Engineer: The target is a bacterial Apea-like HEPN domain-containing protein: MNPIEWLEQQVPGFRELPEEDRQAIFHFALLWSLFEARALQTRASANAILSLVHERHTQGRLNVNEFQNSLAYFRQRYFAEDTFTAHFEGLNLRSNDSPELVRQVLNGENNNPADVVGCLLIVIFRLRNNLFHGVKWAYGIQGQRSNFEQANAALICAITQVAQHGA

The starting binder is a nanobody: QVQLVESGGGLVQPGGSLRLSCAASGRGFRLYAMNWVRQPPGKGLEWVSGIGGGGKYKTYADSVEGRFTIIRDNDKKMVYLQMTSLKTEDTAVYYCARTFAVNTPGGYEGQGTQVTVSS

The predicted pose of the binder on its target:
């Protein structure tokens, strides 16, 4: 049986998912797996992400401007009108996900280059956890295309700048 | 989308002082870091100073630390660079830039303001 046909038959709401949404999700799964394998030795954590990004910044390899569109998107999604939006709770930040650091970057209080990029990647890590650990599947995956498209753009930059071995 | 207008440059003698101003337009000014960058004659851009959105986190290039002070007024959407003890090597066109992080190239849109330090 074709895997897409199986998903359409067995997973509620998958058949109604537009092609562009499916592509964004499939690309995200692959790009995250590649980033984790190259940069995090298949062991993702907020601390591992922060350590890696800070190391690459010290080496002069971090260009925050290449993350600009994704940073703007996720800031608007999670912090608007001088307050954290309802979407922010949906990240399900745990105590070991550096939640205070994430808040400080999203609300503009922390503008350190490595912290800004590190927190973006922690947000993406939470999107991955919510997808792979069934939270999205249990509650539907509709309407998530922009999150995954912006996450994909950021992951491409991260693989290029952060996951590569030193020169 | 964002407009940045620099002013306050001029001709001063070595050891003199100037205050540069940057007026910003656009939404969410306080959510962004603001930076001063400069372009000396015949050289590329160099970062001078940055200030976080809340106005507490301030950083300076080594060459200006102790001489320059960066300040912002979020109500007026203004950033200032107070320059003292000016040297001939401070001669440059000064630009302000809006970025997500301090010490980040790019994000400038204005014409800049010329500072000339000369006897």
């Amino acid at each position: 049986m074709n895997p897409i046909e199986w998903l359409e038959q067995q997973v509620p709401g998958f058949r109604e998912l537009p092609e562009e949404d499916r592509q964004a999700i499939f690309h995200f799964a692959l790009l995250w797996s590649l980033f984790e394998a190259r940069a995090l030795q298949t062991r993702a954590s907020a601390n591992a992400i922060l350590s890696l990004v800070h190391e690459r910044h010290t080496q002069g390899r971090l260009n925050v401007n290449e993350f600009q569109n994704s940073l703007a998107y996720f800031r608007q999604r999670y912090f608007a009108e001088d307050t954290f939006t309802a979407h922010f709770e949906g990240l399900n930040l745990r105590s070991n996900d550096s939640p205070e650091l994430v808040r400080q970057v999203l609300n503009g209080e922390n503008n350190n280059p490595a912290d800004v990029v590190g927190c973006l990647l922690i947000v993406i890590f939470r999107l991955r956890n919510n997808l792979f650990h069934g939270v999205k599947w249990a509650y539907g995956i509709q309407g998530q295309r922009s999150n995954f498209e912006q996450a994909n753009a950021a992951l491409i930059c991260a693989i290029t700048q952060v996951a590569q071995h030193g020169a | 989308q964002v407009q940045l207008v620099e002013s306050g440059g001029g001709l001063v003698q070595p050891g003199g002082s100037l205050r540069l101003s940057c007026a910003a337009s656009g939404r969410g000014f306080r959510l962004y870091a603001m930076n001063w960058v400069r372009q000396p004659p015949g050289k590329g851009l160099e970062w001078v100073s940055g200030i976080g959105g809340g106005g507490k986190y301030k950083t300076y290039a080594d060459s200006v630390e102790g001489r320059f002070t960066i300040i912002r007024d979020n109500d007026k959407k203004m950033v200032y660079l107070q320059m003292t003890s000016l040297k001939t090597e401070d001669t440059a066109v000064y630009y302000c830039a809006r970025t997500f992080a301090v010490n980040t190239p790019g994000g400038y849109e204005g014409q800049g303001t010329q500072v000339t330090v000369s006897s």

Where do they meet?

Analyst: Numbering each chain sequentially, the site includes the target's helical residues from Val64 to Arg75, nearby Phe79 and Asp82, and a loop around Asn111. The nanobody reaches it through residues 30 to 33, Gly53 and the loop bearing Phe100. All structures and changes in binding here are computed, not measured.

Engineer: How does p.Pro105Val alter the way the binder recognises the target?

Analyst: Predicted recognition improves greatly, and this mutant becomes the template, the design that further swaps build on. Pro105 has a backbone hydrogen bond with target Asn65, whereas valine only grazes that residue, so the contacts don't explain the gain. Removing proline's ring may let the loop settle more comfortably.

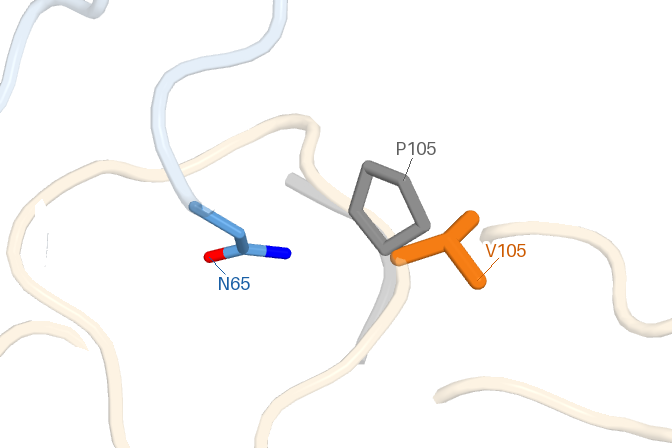
The p.Pro105Val swap beside target Asn65, with the old side chain gray, the new one orange and target residues blue. Each close-up shows one of several predicted models, with close polar atoms joined by dashes; a bond that most other predictions lack is treated as absent in the text.

Engineer: Suppose someone swaps in p.Arg30Gly + p.Tyr57Phe. Is that an upgrade?

Analyst: No, a predicted downgrade. Glycine gives up Arg30's salt bridge with target Asp82, and phenylalanine loses Tyr57's faint contact with target Asn112. The missing charge pair is the likelier cause, though neither swap is isolated.

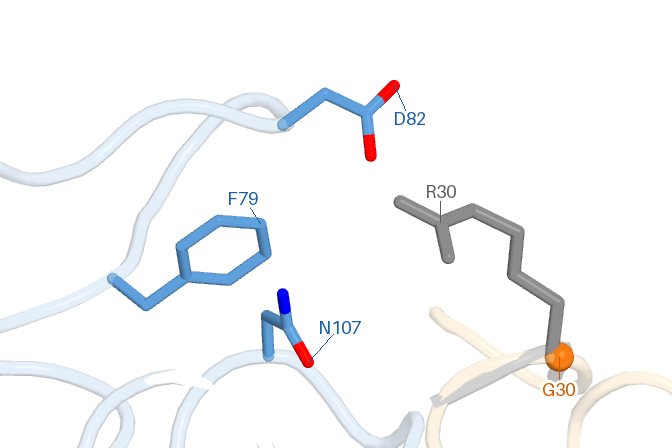
The p.Arg30Gly swap near target Phe79, Asp82 and Asn107.

Engineer: So if I introduce p.Thr104Val, does binding go down?

Analyst: No, it is predicted to hold steady. Replacing threonine's hydroxyl with a methyl trades a hydrogen bond to target Asn65 for packing against target Val64, apparently an even exchange. The template keeps Thr104.

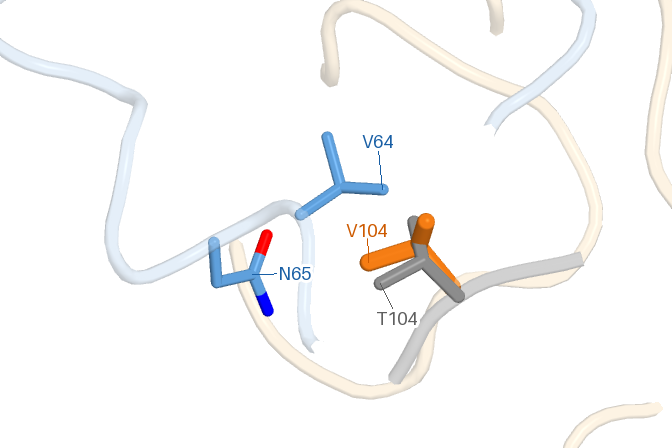
The p.Thr104Val swap beside target Val64 and Asn65.

Engineer: Does p.Ala101Gly + p.Thr104Asp give better affinity than the template has?

Analyst: No, far poorer predicted affinity. In the template, Ala101 rests against target Val64 and Pro113, and Thr104 bonds to target Asn65. The mutant has no reliable bound structure. Glycine may loosen the loop and empty a hydrophobic contact, while aspartate may bring charge too near that patch.

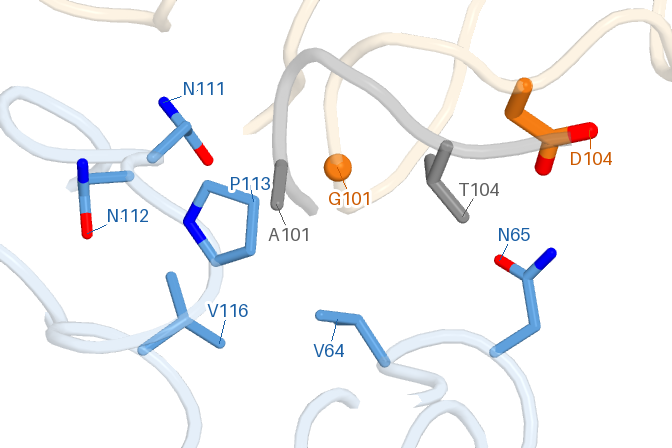
The p.Ala101Gly + p.Thr104Asp swaps among target Val64, Asn65, Asn111 and Pro113.

Engineer: Choose one label for p.Tyr32Ser: beneficial, detrimental or neutral.

Analyst: Detrimental, severely so in the prediction, with no dependable placement on the target. Tyr32 only brushes target Arg75 and Asn111, which hardly accounts for the loss. Its ring may support the binder's own loops in a way little serine cannot.

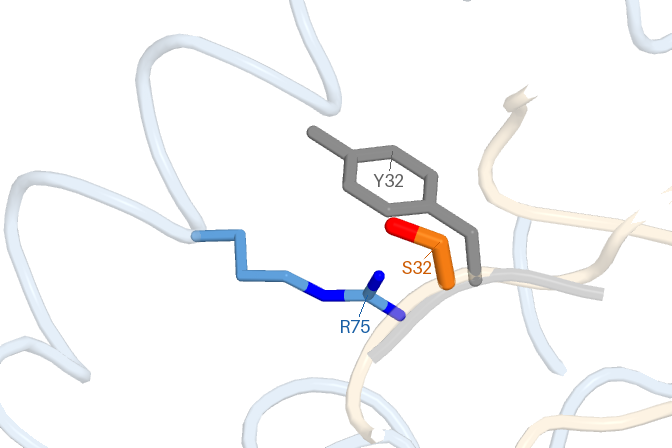
The p.Tyr32Ser swap next to target Arg75.

Engineer: Should p.Arg30Thr + p.Thr104Ser be avoided?

Analyst: Yes, computed binding drops sharply, and the new contacts are uncertain. Threonine lacks the charge and reach for Arg30's salt bridge with target Asp82. Serine retains a hydroxyl that could meet target Asn65, but loses a methyl that may steady the loop. Either swap could contribute.

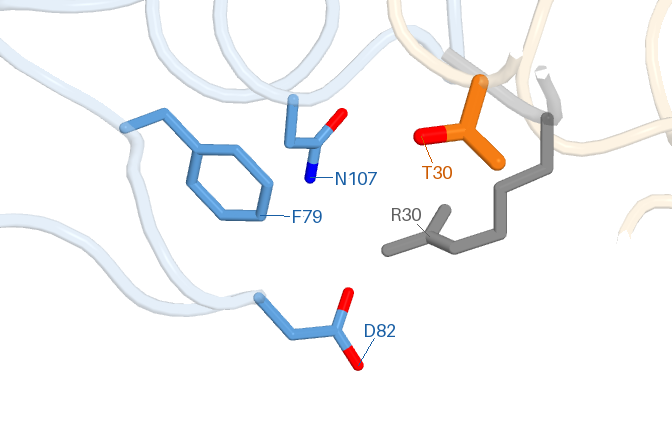
The p.Arg30Thr swap with target Phe79, Asp82 and Asn107.

Engineer: What does p.Val102Thr + p.Gly106Asp do to recognition?

Analyst: Modelled recognition becomes much worse, and no convincing complex emerges. Val102 bonds backbone to backbone with target Asn111, and Gly106 skims target Asn65. Threonine could in principle keep that bond, so added polarity or the loss of glycine's flexibility may be disturbing the loop.

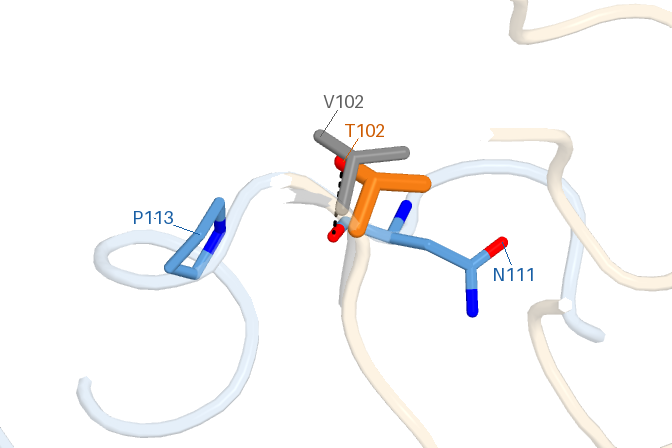
The p.Val102Thr swap beside target Asn111 and Pro113.

Engineer: Would p.Leu31Tyr + p.Phe100His be an upgrade for binding?

Analyst: No, a large predicted downgrade. Leu31 lies against target Arg75 and Phe79, and Phe100 against target Gln68, Leu71, Ala72 and Arg75. They also have backbone hydrogen bonds with target Arg75 and Asn111, respectively. The mutant cannot be placed with confidence; tyrosine may be too bulky, and histidine too polar for that helical surface.

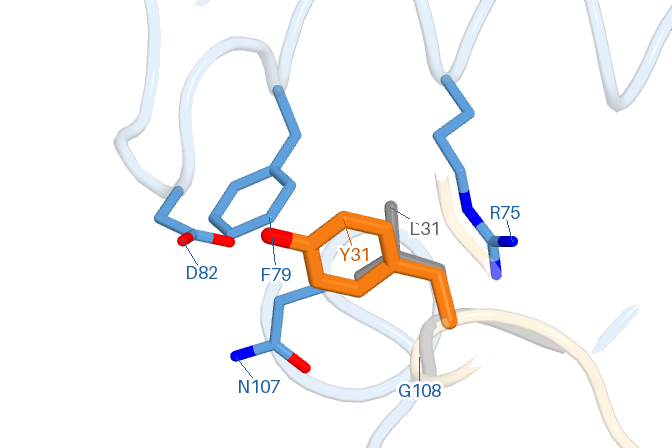
The p.Leu31Tyr swap, overlaid on the template's pose, near target Arg75, Phe79 and Asp82.

Engineer: If I introduce p.Phe100Tyr + p.Val102Gln, does binding go down?

Analyst: Yes, it is expected to drop steeply, with the bound arrangement unresolved. Tyrosine adds a hydroxyl where Phe100 meets the target helix, possibly with no room or partner for it. Glutamine's longer polar chain may unsettle Val102's backbone pairing with target Asn111. Their effects can't be separated.

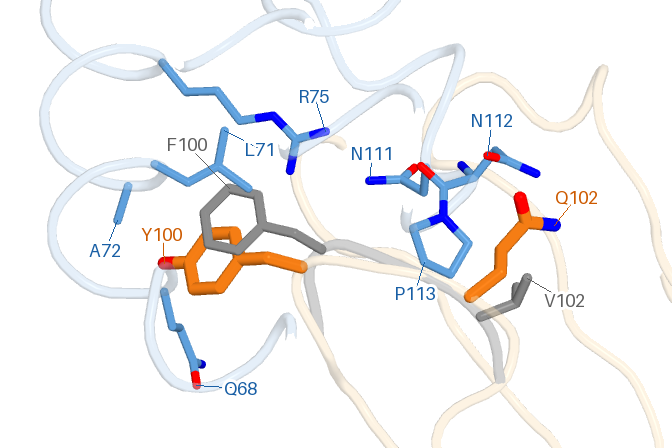
The p.Phe100Tyr + p.Val102Gln swaps among target Gln68, Leu71, Ala72, Arg75 and Asn111.

Engineer: Does p.Ala33Gln + p.Gly106Tyr beat the template on affinity?

Analyst: No, computed affinity is much poorer, and there is no trustworthy fit. Ala33 sits against target Asn111, while Gly106 lightly meets target Asn65. Both replacements are considerably larger, so crowding at either position is plausible.

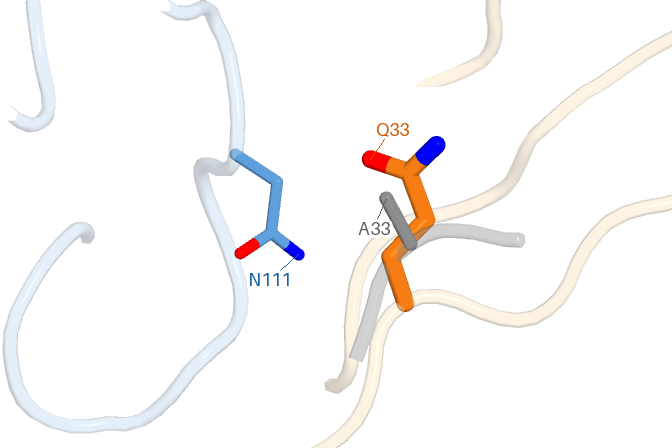
The p.Ala33Gln swap next to target Asn111.

Engineer: Is p.Lys58Ile + p.Asn103Glu beneficial, detrimental or neutral?

Analyst: Beneficial for predicted binding, and both swaps join Val105 in the template. Neither lysine nor isoleucine at 58 holds a lasting target contact. Asn103 grazes target Pro113, and glutamate also brushes target His57. Such faint contacts explain little. The pair makes the binder more negative, which might suit the area around His57, but neither swap can take sole credit.

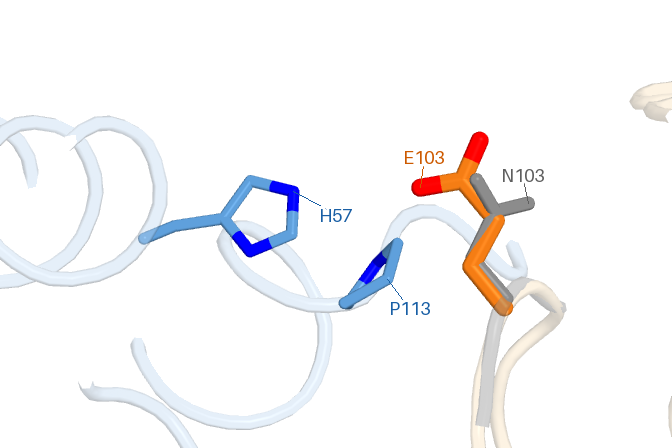
The p.Asn103Glu swap near target His57 and Pro113.

Engineer: Should I avoid p.Gly52Ser + p.Gly54Thr?

Analyst: Yes, predicted binding drops. The glycines only skim target Asn111 and Gly108, respectively, whereas Ser52 presses against target Asn111 and Thr54 against target Glu109. Closer contact need not help: the added side chains may strain a turn that glycine accommodates easily.

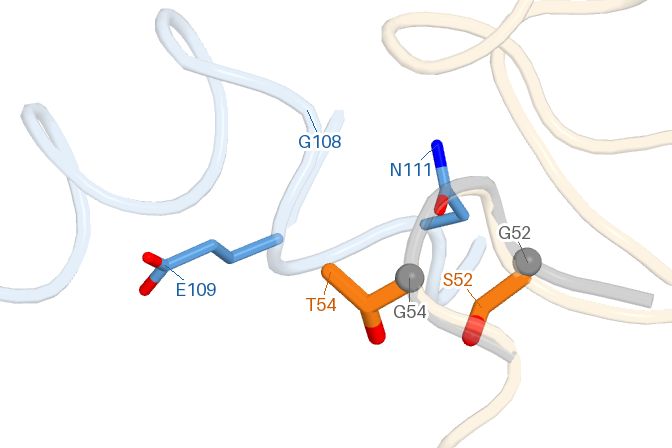
The p.Gly52Ser + p.Gly54Thr swaps beside target Gly108, Glu109 and Asn111.

Engineer: How does recognition change with p.Phe100Ala + p.Thr104Leu?

Analyst: It worsens greatly in the prediction. On the target, Ala100 keeps Gln68, picks up Val64 and has a backbone hydrogen bond with Asn65, but loses Phe100's contacts with Leu71, Ala72, Arg75 and Asn111. Leu104 exchanges threonine's bond to target Asn65 for packing against Val64.

Elsewhere, binder Ala101 loses target Val64, while binder Leu31, Tyr32 and Val102 gain packing with target Gln76, Ala72 and Asn111, respectively. This suggests an interface that shifts without making up for the missing ring, though leucine may share the blame.

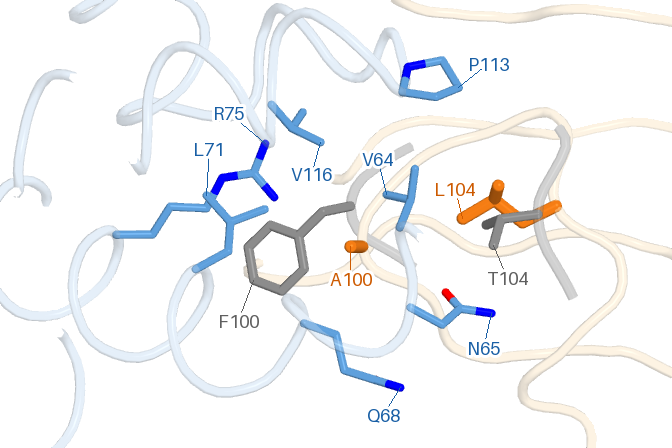
The p.Phe100Ala + p.Thr104Leu swaps among target Val64, Asn65, Gln68, Leu71 and Arg75.

Engineer: Suppose p.Gly53Tyr goes in. Is that an upgrade?

Analyst: No, a major downgrade in modelled binding, leaving no credible bound position. Gly53 has a backbone hydrogen bond with target Asn111, and such a close approach probably leaves no space for an aromatic ring.

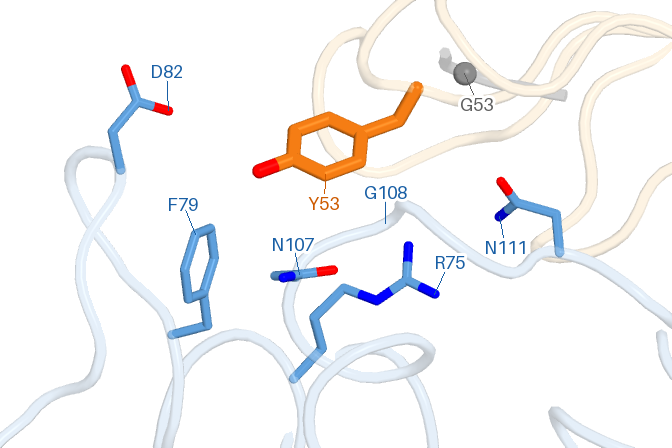
The p.Gly53Tyr swap near target Arg75, Phe79, Asn107, Gly108 and Asn111.

Engineer: And if I introduce p.Tyr32Glu, does binding go down?

Analyst: Yes, predicted binding falls a long way. Glutamate keeps tyrosine's light touch on target Arg75, forms no salt bridge with it, and loses the faint contact with target Asn111. Since serine also fares badly here, the missing ring is a likelier explanation than the added charge.

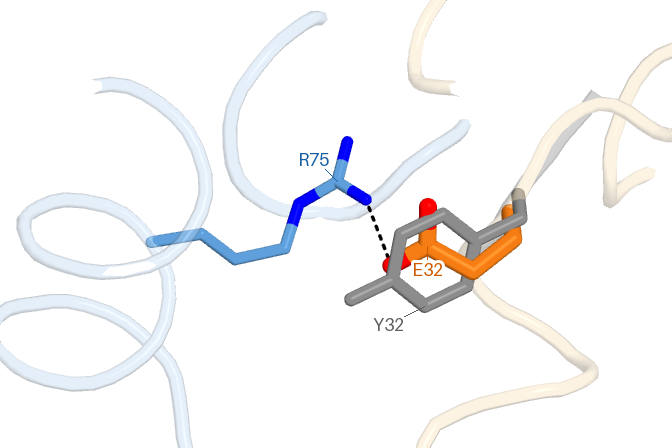
The p.Tyr32Glu swap beside target Arg75.

Engineer: Which design comes out best overall?

Analyst: The one carrying p.Lys58Ile + p.Asn103Glu + p.Pro105Val: QVQLVESGGGLVQPGGSLRLSCAASGRGFRLYAMNWVRQPPGKGLEWVSGIGGGGKYITYADSVEGRFTIIRDNDKKMVYLQMTSLKTEDTAVYYCARTFAVETVGGYEGQGTQVTVSS

It is predicted to bind far better than the start, with moderate confidence in the interface. In this structure, Val105 has a backbone hydrogen bond with target Asn65, and binder Tyr57 rests against target Asn110 and Asn112.

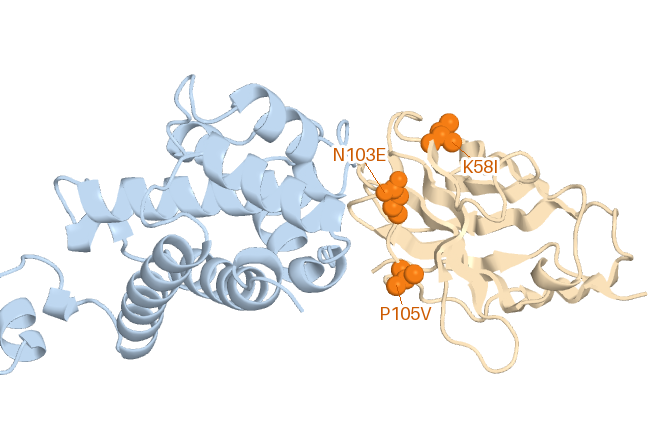
The whole final complex, with the target pale blue, the binder pale orange and side chains that differ from the start as orange spheres.

Engineer: So what does this target want from a binder?

Analyst: The predictions favor hydrophobic packing from binder Phe100 and Leu31 around target Arg75, with binder Arg30 supplying a long, positive partner for target Asp82. Target Asn111 is held by backbone hydrogen bonds with binder Gly53, Phe100 and Val102. Small residues appear to suit the binder's close approaches: alanine at 33 and 101, and glycine at 52 to 54 and 106.

They also favor binder Tyr32, valine over proline at 105, and Ile58 together with Glu103, while 104 accepts threonine or valine. They argue against bulk at 53 and against losing the ring at 32. Less certainly, because those swaps come in pairs, they discourage removing the charge at 30, enlarging the other small residues, shrinking Phe100, or making 100 or 102 more polar.